Engineer: The target is the DUF2383 domain-containing protein from Planctomycetota: MTDGATNNKPPLTHVVTNLIRRLGRSLAVYAMQARPWVPYRREELWELLEEIASQHREWAERLGEEITAAGQMIELGPFPSSYTRFHDVSVDFLAIRILDDLRELRSLAEEAERLPGIKPELAAVLTRIRSGLSDQASNLEKALMQAKILTPRTSDSD
The binder we start from, a 93-residue minibinder, is the first template: LNKDKVEELIGKAWTLISKIEQSVPEEKAEEYIGYNQELVKVLPNIDKDAPKKILKILKKVEKTIKRQGVKNPEFEKELKKLMKRARELIAEN

The predicted pose of the binder on its target:
């Protein structure tokens, strides 16, 4: 339920629709179309990105089913035009940027999860998605550190 | 400062450095891995100094390929192209 007394809070359906579009048109999903340079040493990293993209498409579909009337669909629209800057780059660079996108997606899911008036069924789906995005970010970060694409933090408390 | 153009430059630089790293024996590769780790540090806050930082890294790569005897015209061509692009972005500020 949205609070109709203020214009500062977006309605629940707008927040969830934005999340659906951000998932269905995520950078990981874009990477499957862009086909980055993947050297043989990076096949496991690429497989991880494929799994991430597949999950984003499934979550977008699942959320759409929760908020639309039977026979209706959310139009996803095009990928952000800014993603074209990732054309013809290594999978390493794309994976770094996908990690940032995962963190942004997780934040959107957290915001949606907290909206007042949310039905229990939708809240459960959002919690699962937020938890899955946290796992994806953790797994991707670990893979990037193991590949020496990212470095561990030095002597800092974290 | 056009942050998308700077990020595109970082991605292309990363990719070139990775191709050079893959082309050399393992004992020579660590320097290139290090240069890419320097590039990653530019990403969190792309600012007006980012093109200068990128150019410095590319100059280090140029020196390293010469010292290591890496003879590859395609690497040299792409490196010069990216250094020129970095200088253009510096001038646009």
């Amino acid at each position: 339920m949205t609070d109709g007394a203020t214009n500062n809070k977006p309605p629940l359906t707008h927040v969830v629709t934005n999340l659906i579009r951000r998932l269905g048109r995520s950078l990981a999903v874009y990477a499957m179309q862009a086909r980055p340079w993947v050297p043989y040493r990076r096949e496991e990293l690429w497989e991880l990105l494929e799994e991430i993209a597949s999950q984003h498409r499934e979550w977008a579909e699942r959320l759409g089913e929760e908020i639309t009337a039977a026979g209706q669909m959310i139009e996803l629209g095009p990928f952000p035009s800014s993603y074209t800057r990732f054309h013809d780059v290594s999978v390493d660079f794309l994976a770094i940027r996908i990690l940032d996108d995962l963190r942004e997606l997780r934040s959107l899911a957290e915001e949606a999860e907290r909206l007042p008036g949310i039905k229990p069924e939708l809240a459960a789906v959002l919690t699962r998605i937020r938890s899955g995005l946290s796992d994806q970010a953790s797994n991707l970060e670990k893979a990037l550190m193991q590949a020496k694409i990212l470095t561990p933090r030095t002597s800092d408390s974290d | 400062l056009n942050k998308d153009k700077v990020e595109e430059l970082i991605g292309k630089a990363w990719t070139l450095i990775s191709k050079i790293e893959q082309s050399v024996p393992e004992e020579k590769a660590e320097e290139y891995i290090g240069y890419n780790q320097e590039l990653v540090k530019v990403l969190p806050n792309i600012d007006k100094d980012a093109p200068k930082k990128i150019l410095k890294i590319l100059k280090k790569v140029e020196k390293t390929i010469k010292r290591q005897g890496v003879k590859n015209p395609e690497f040299e061509k792409e490196l010069k192209k990216l250094m020129k692009r970095a200088r253009e972005l510096i001038a646009e500020n």
All structures and binding outcomes discussed here are computational estimates, and none has been measured.

Engineer: Take V40K, on the binder's helix 2. How does it look for binding?

Analyst: Poor; binding is predicted to deteriorate. In the template, V40 packs against the target's L150, and K40 still touches that leucine. Elsewhere, the binder's E7 loses its packing on target R97, W14 loses a hydrogen bond to S90, and Q37 no longer packs on T151, while Q22 picks up P39. A likely reason is that a charged lysine gains little from a greasy leucine. The template stays as it was.

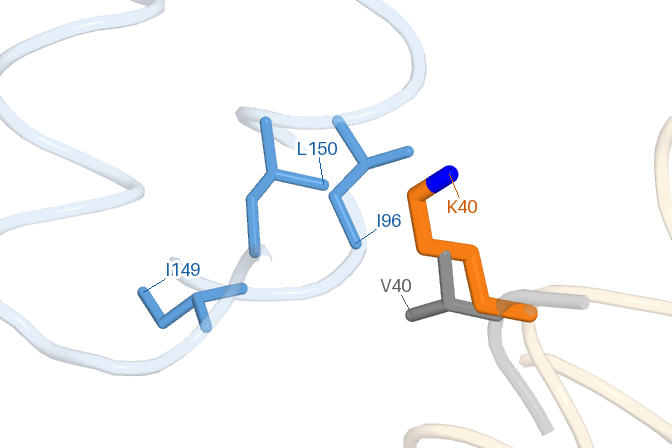
Close-up of V40K, with the old side chain in gray, the new one in orange and the target's I96, I149 and L150 in blue. These views use one predicted model apiece and draw its polar contacts as dashes; the discussion ignores those that don't recur across predictions.

Engineer: Next is E30Y, also on helix 2. Does this variant enhance binding of the binder to the target?

Analyst: No, it is predicted to reduce binding. E30 forms a salt bridge with the target's K148, and Y30 finds no steady partner on the target at all. The binder's E7 also loses its packing on R97. The simplest inference is that tyrosine, having no charge, cannot replace the attraction between glutamate and lysine. The mutation is dropped.

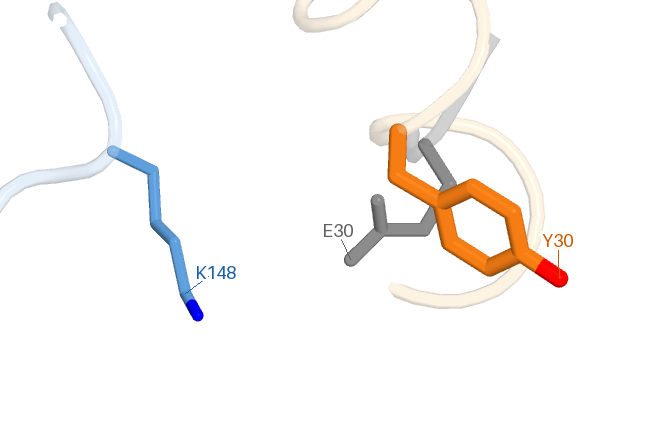
Close-up of E30Y with the target's K148.

Engineer: Staying on helix 2, in what direction, if any, would L43Y move binding to the target?

Analyst: Downward, and by a large margin in the predictions. L43 packs on the target's F93. Y43 leaves that ring and instead packs on I96, R97 and D100, with hydrogen bonds to R97 and D100. On paper that is a longer list of contacts, yet the computed result is much worse. Perhaps the larger, more polar side chain gives up a good greasy contact for polar ones that don't repay it. The template is unchanged.

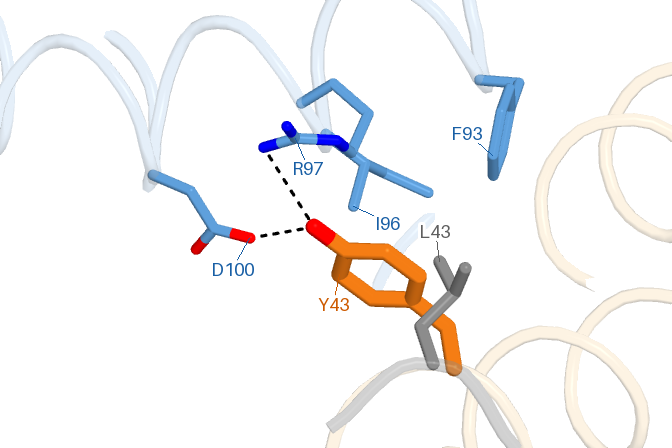
Close-up of L43Y with the target's F93, I96, R97 and D100.

Engineer: Now helix 1, with E7D. How does it look for binding?

Analyst: Unremarkable, with predicted binding about unchanged. E7 makes salt bridges with the target's R85 and R97 and packs on both, as well as on F86 and F93. D7 keeps both salt bridges but no longer reaches the two phenylalanines. There are small shifts elsewhere: the binder's E8 gains R85 and L43 gains I96, while W14 loses its hydrogen bond to S90 and Q37 its packing on T151. Keeping the negative charge between two arginines probably preserves most of what this position offers. E7 stays in the template.

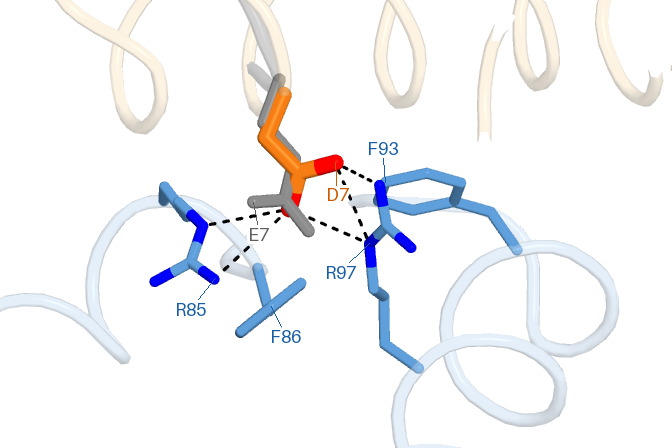
Close-up of E7D with the target's R85, F86, F93 and R97.

Engineer: The same kind of shortening further along helix 1 is E21D. Does this variant enhance binding?

Analyst: No, it is predicted to reduce binding. E21 has a salt bridge with the target's R41, and D21 keeps it, so the listed contacts don't explain the loss. Aspartate is one carbon shorter, and the bridge may be less comfortable at that length, but that is only a guess. E21 stays.

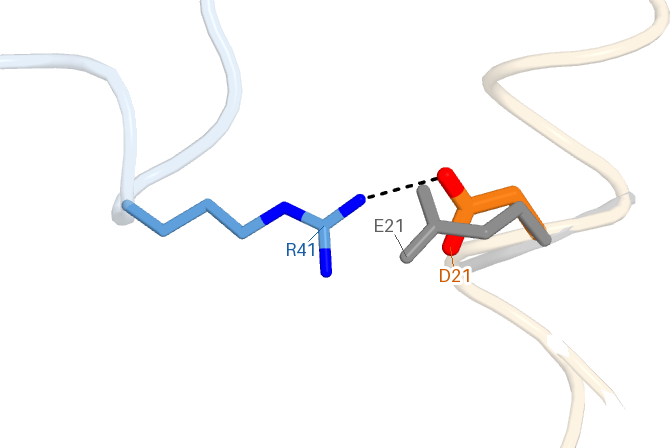
Close-up of E21D with the target's R41.

Engineer: And its neighbour on helix 1: in what direction, if any, would Q22D move binding?

Analyst: Upward, according to the predictions. Q22 packs on the target's W37. D22 keeps that contact, and it also packs on R41 and forms a salt bridge with it. The likely gain is charge: a neutral glutamine gives way to an acid beside an arginine. This mutation is carried forward, so the template now contains Q22D.

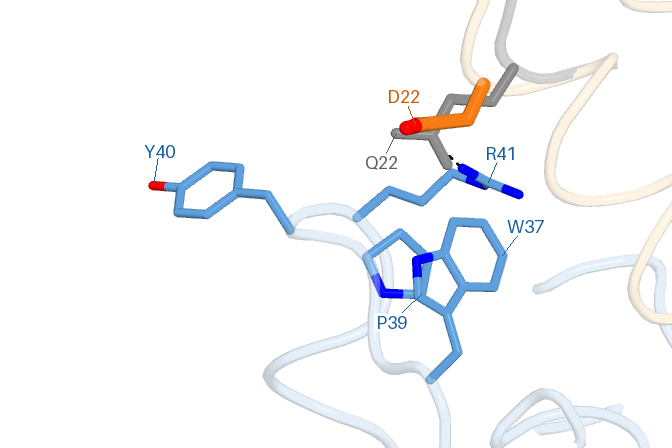
Close-up of Q22D with the target's W37, P39, Y40 and R41.

Engineer: On that new template, how does I10Y, on helix 1, look for binding?

Analyst: Poor; binding is predicted to deteriorate sharply. I10 packs on the target's F93, and so does Y10, so the main contact survives in name. Around it, the binder's E7 gains F93 and V40 loses I96. Tyrosine is much bulkier than isoleucine, and there may not be room for it here, though the contacts alone don't prove that. I10 is kept.

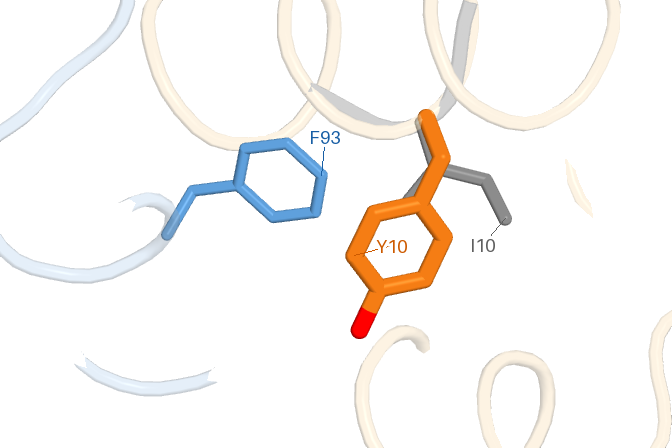
Close-up of I10Y with the target's F93.

Engineer: Back to position 22. Does the D22W variant enhance binding of the binder to the target?

Analyst: No, the predictions have it reducing binding. D22 packs on the target's W37 and R41 and has its salt bridge with R41. W22 spreads over W37, P39, R41 and R42, but the salt bridge is gone. The binder's W14 also loses its hydrogen bond to S90 and V40 its contact with I96, while E8 gains R85. It seems that extra aromatic surface doesn't make up for the lost charge pairing. D22 remains in the template.

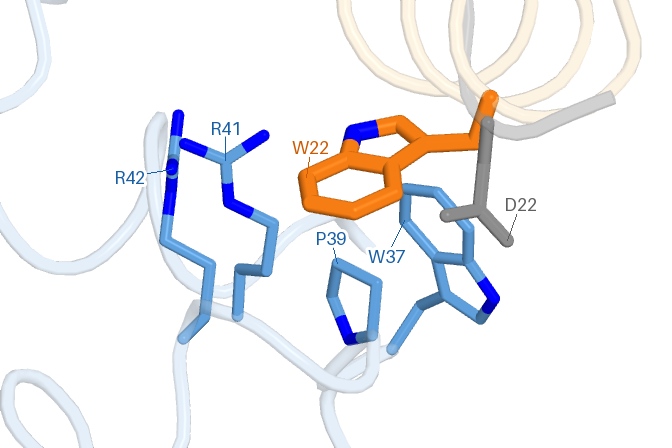
Close-up of D22W with the target's W37, P39, R41 and R42.

Engineer: In what direction, if any, would W14R, on helix 1, move binding?

Analyst: Downward, with a large predicted loss. In the template, W14 packs on the target's D92, F93, I96 and I149 and hydrogen-bonds to S90 and D92. For R14, the modelling can't settle on a reliable placement of the binder, so there are no new contacts to read. A plausible cause is swapping a broad aromatic for a charged, flexible chain where F93, I96 and I149 offer mostly greasy surface. W14 stays for now.

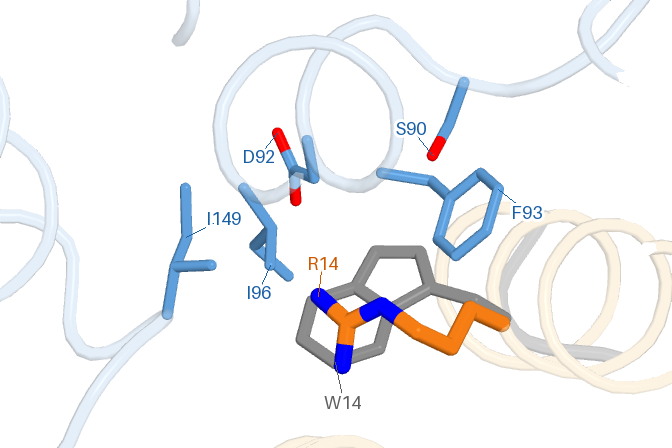
Close-up of W14R with the target's S90, D92, F93, I96 and I149.

Engineer: Next door on helix 1, how does T15S look for binding?

Analyst: Poor; a large drop in binding is predicted. T15 packs on the target's V89 and S90, and its side chain hydrogen-bonds to the backbone of S90. S15 still packs on V89 but loses both contacts with S90. Serine has the same hydroxyl group and lacks only threonine's methyl, so that methyl may help hold the side chain in place. T15 is kept.

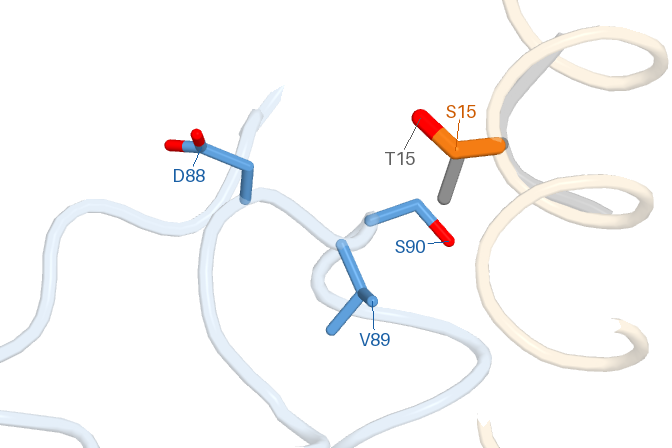
Close-up of T15S with the target's D88, V89 and S90.

Engineer: Does the K19Y variant, again on helix 1, enhance binding?

Analyst: No, it is predicted to reduce binding heavily. K19 packs on the target's W37, and Y19 does too, so the contacts give no reason for the drop. An aromatic beside a tryptophan can look attractive on paper, yet the predictions clearly prefer lysine here. The template doesn't change.

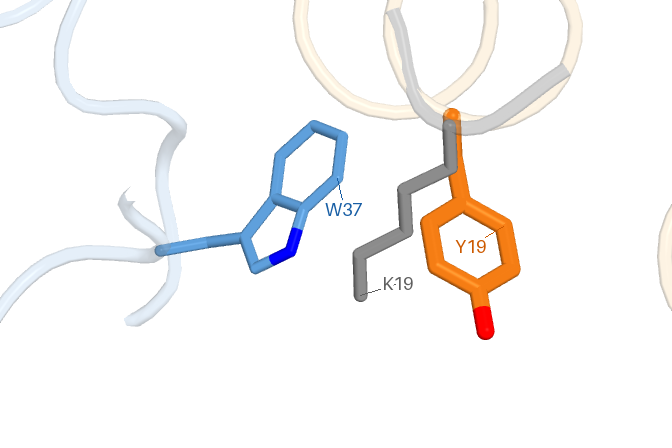
Close-up of K19Y with the target's W37.

Engineer: One position earlier, in what direction, if any, would S18E move binding?

Analyst: No direction; predicted binding stays about where it was. S18 packs on the target's W37, and its backbone hydrogen-bonds to R41. E18 still packs on W37, adds contact with D92, and gains a salt bridge with R41 and a hydrogen bond to S90. However, it also brings a negative charge close to D92, which is negative too. That repulsion may cancel the gains. S18 stays.

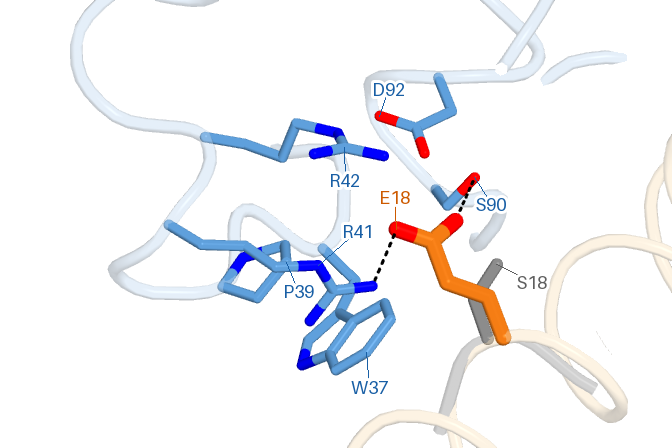
Close-up of S18E with the target's W37, P39, R41, R42, S90 and D92.

Engineer: Position 40 on helix 2 again, now with V40M. How does it look?

Analyst: Unremarkable, with binding predicted to be about unchanged. V40 packs on the target's I96 and L150 in the current template, and M40 packs on the same two. The one loss is a hydrogen bond between the binder's W14 and S90. Both side chains are greasy, which probably explains why they are interchangeable here. V40 is retained.

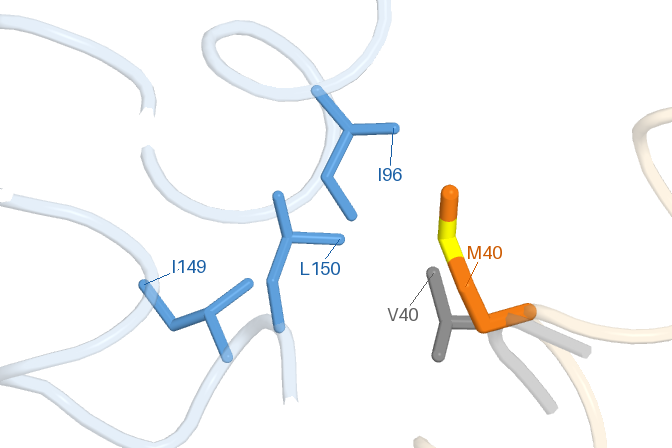
Close-up of V40M with the target's I96, I149 and L150.

Engineer: Position 14 once more: does the W14Y variant enhance binding?

Analyst: Yes, it is predicted to enhance binding. W14 packs on the target's D92, F93, I96 and I149 and hydrogen-bonds to S90 and D92. Y14 keeps D92, F93 and I96 but loses I149 and both hydrogen bonds. So the gain comes with fewer contacts, and the list doesn't explain it; a smaller aromatic may simply sit more easily here. The mutation is carried forward, and the template now has Q22D and W14Y.

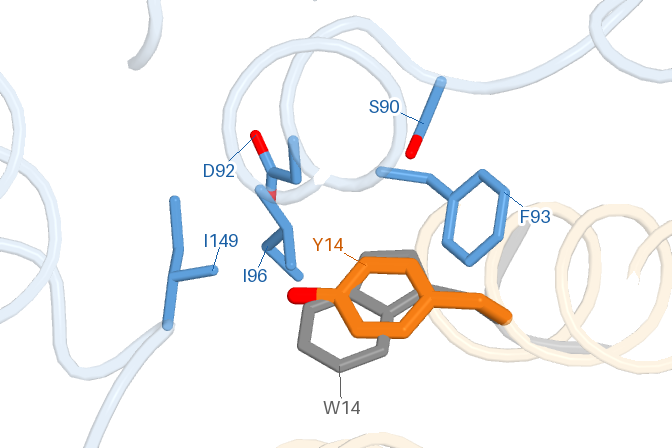
Close-up of W14Y with the target's S90, D92, F93, I96 and I149.

Engineer: Then take away the hydroxyl. In what direction, if any, would Y14F move binding?

Analyst: No direction; the predicted change is negligible. Y14 packs on the target's D92, F93 and I96, and F14 packs on the same three. The ring appears to matter more than the hydroxyl, which makes no hydrogen bond to the target in the template. Y14 stays.

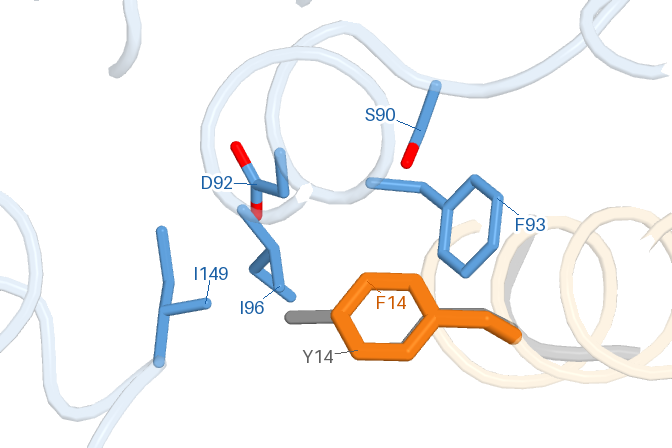
Close-up of Y14F with the target's S90, D92, F93, I96 and I149.

Engineer: How does E8K, near the start of helix 1, look for binding?

Analyst: Unremarkable, with binding predicted to hold about level. E8 packs on the target's R85, while K8 hardly reaches it. The binder's D4 also loses R85, E7 loses F86 and Y14 loses I96, though Y14 gains a hydrogen bond to D92. Putting a positive charge near an arginine sounds unfavourable, but the predicted cost is negligible, perhaps because E8 contributes little. E8 is kept.

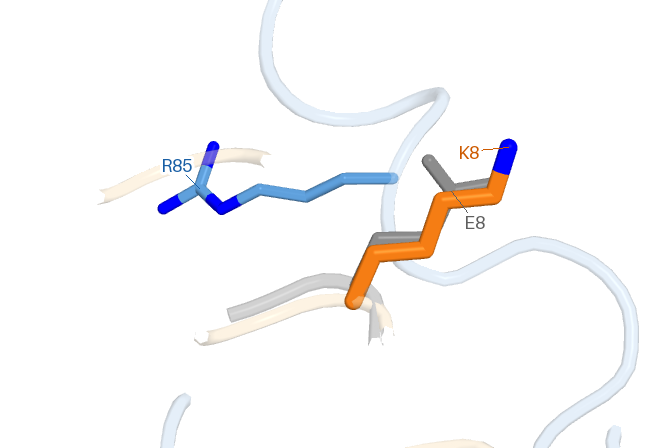
Close-up of E8K with the target's R85.

Engineer: Where does that leave the design?

Analyst: The best design is the start plus Q22D and W14Y, and it is predicted to bind far better than the start. Its sequence is: LNKDKVEELIGKAYTLISKIEDSVPEEKAEEYIGYNQELVKVLPNIDKDAPKKILKILKKVEKTIKRQGVKNPEFEKELKKLMKRARELIAEN

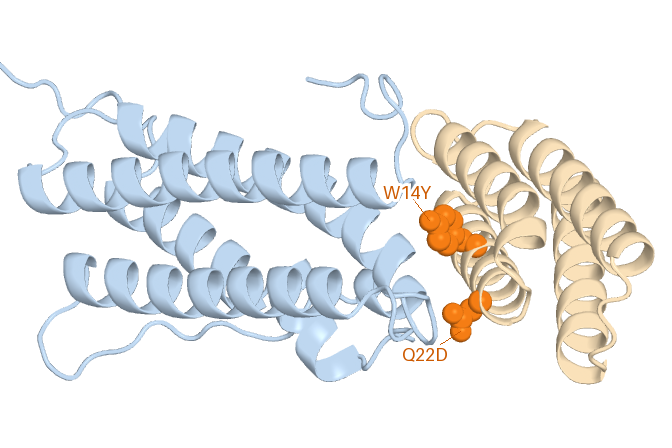
The whole final complex, with the target in pale blue, the binder in pale orange and the side chains that differ from the start as orange spheres.

Engineer: So what does this target want from a binder?

Analyst: The predictions favor a helix 1 that carries most of the interface, with helix 2 in support. Facing the target's R85 and R97, position 7 wants an acid, and glutamate and aspartate come out alike. Facing R41, position 21 favors glutamate over aspartate, while position 22 favors aspartate over glutamine or tryptophan.

Around F93, shape seems to matter. Position 14 wants an aromatic, with tyrosine or phenylalanine preferred to tryptophan, and arginine is to be avoided. Positions 10 and 43 favor isoleucine and leucine, and tyrosine is costly at both. Position 40, near I96 and L150, accepts valine or methionine but not lysine.

Keep threonine at 15, by V89 and S90, and lysine at 19, by W37, although the contacts don't explain the lysine. Glutamate at 30 beats tyrosine, but its salt bridge with K148 is absent from the final model, so hold that lesson loosely. Positions 8 and 18 look tolerant of the one change tried at each.

The broader caution is that a longer contact list is no guarantee: L43Y and D22W add contacts and are predicted to bind worse, while W14Y loses some and is predicted to bind better.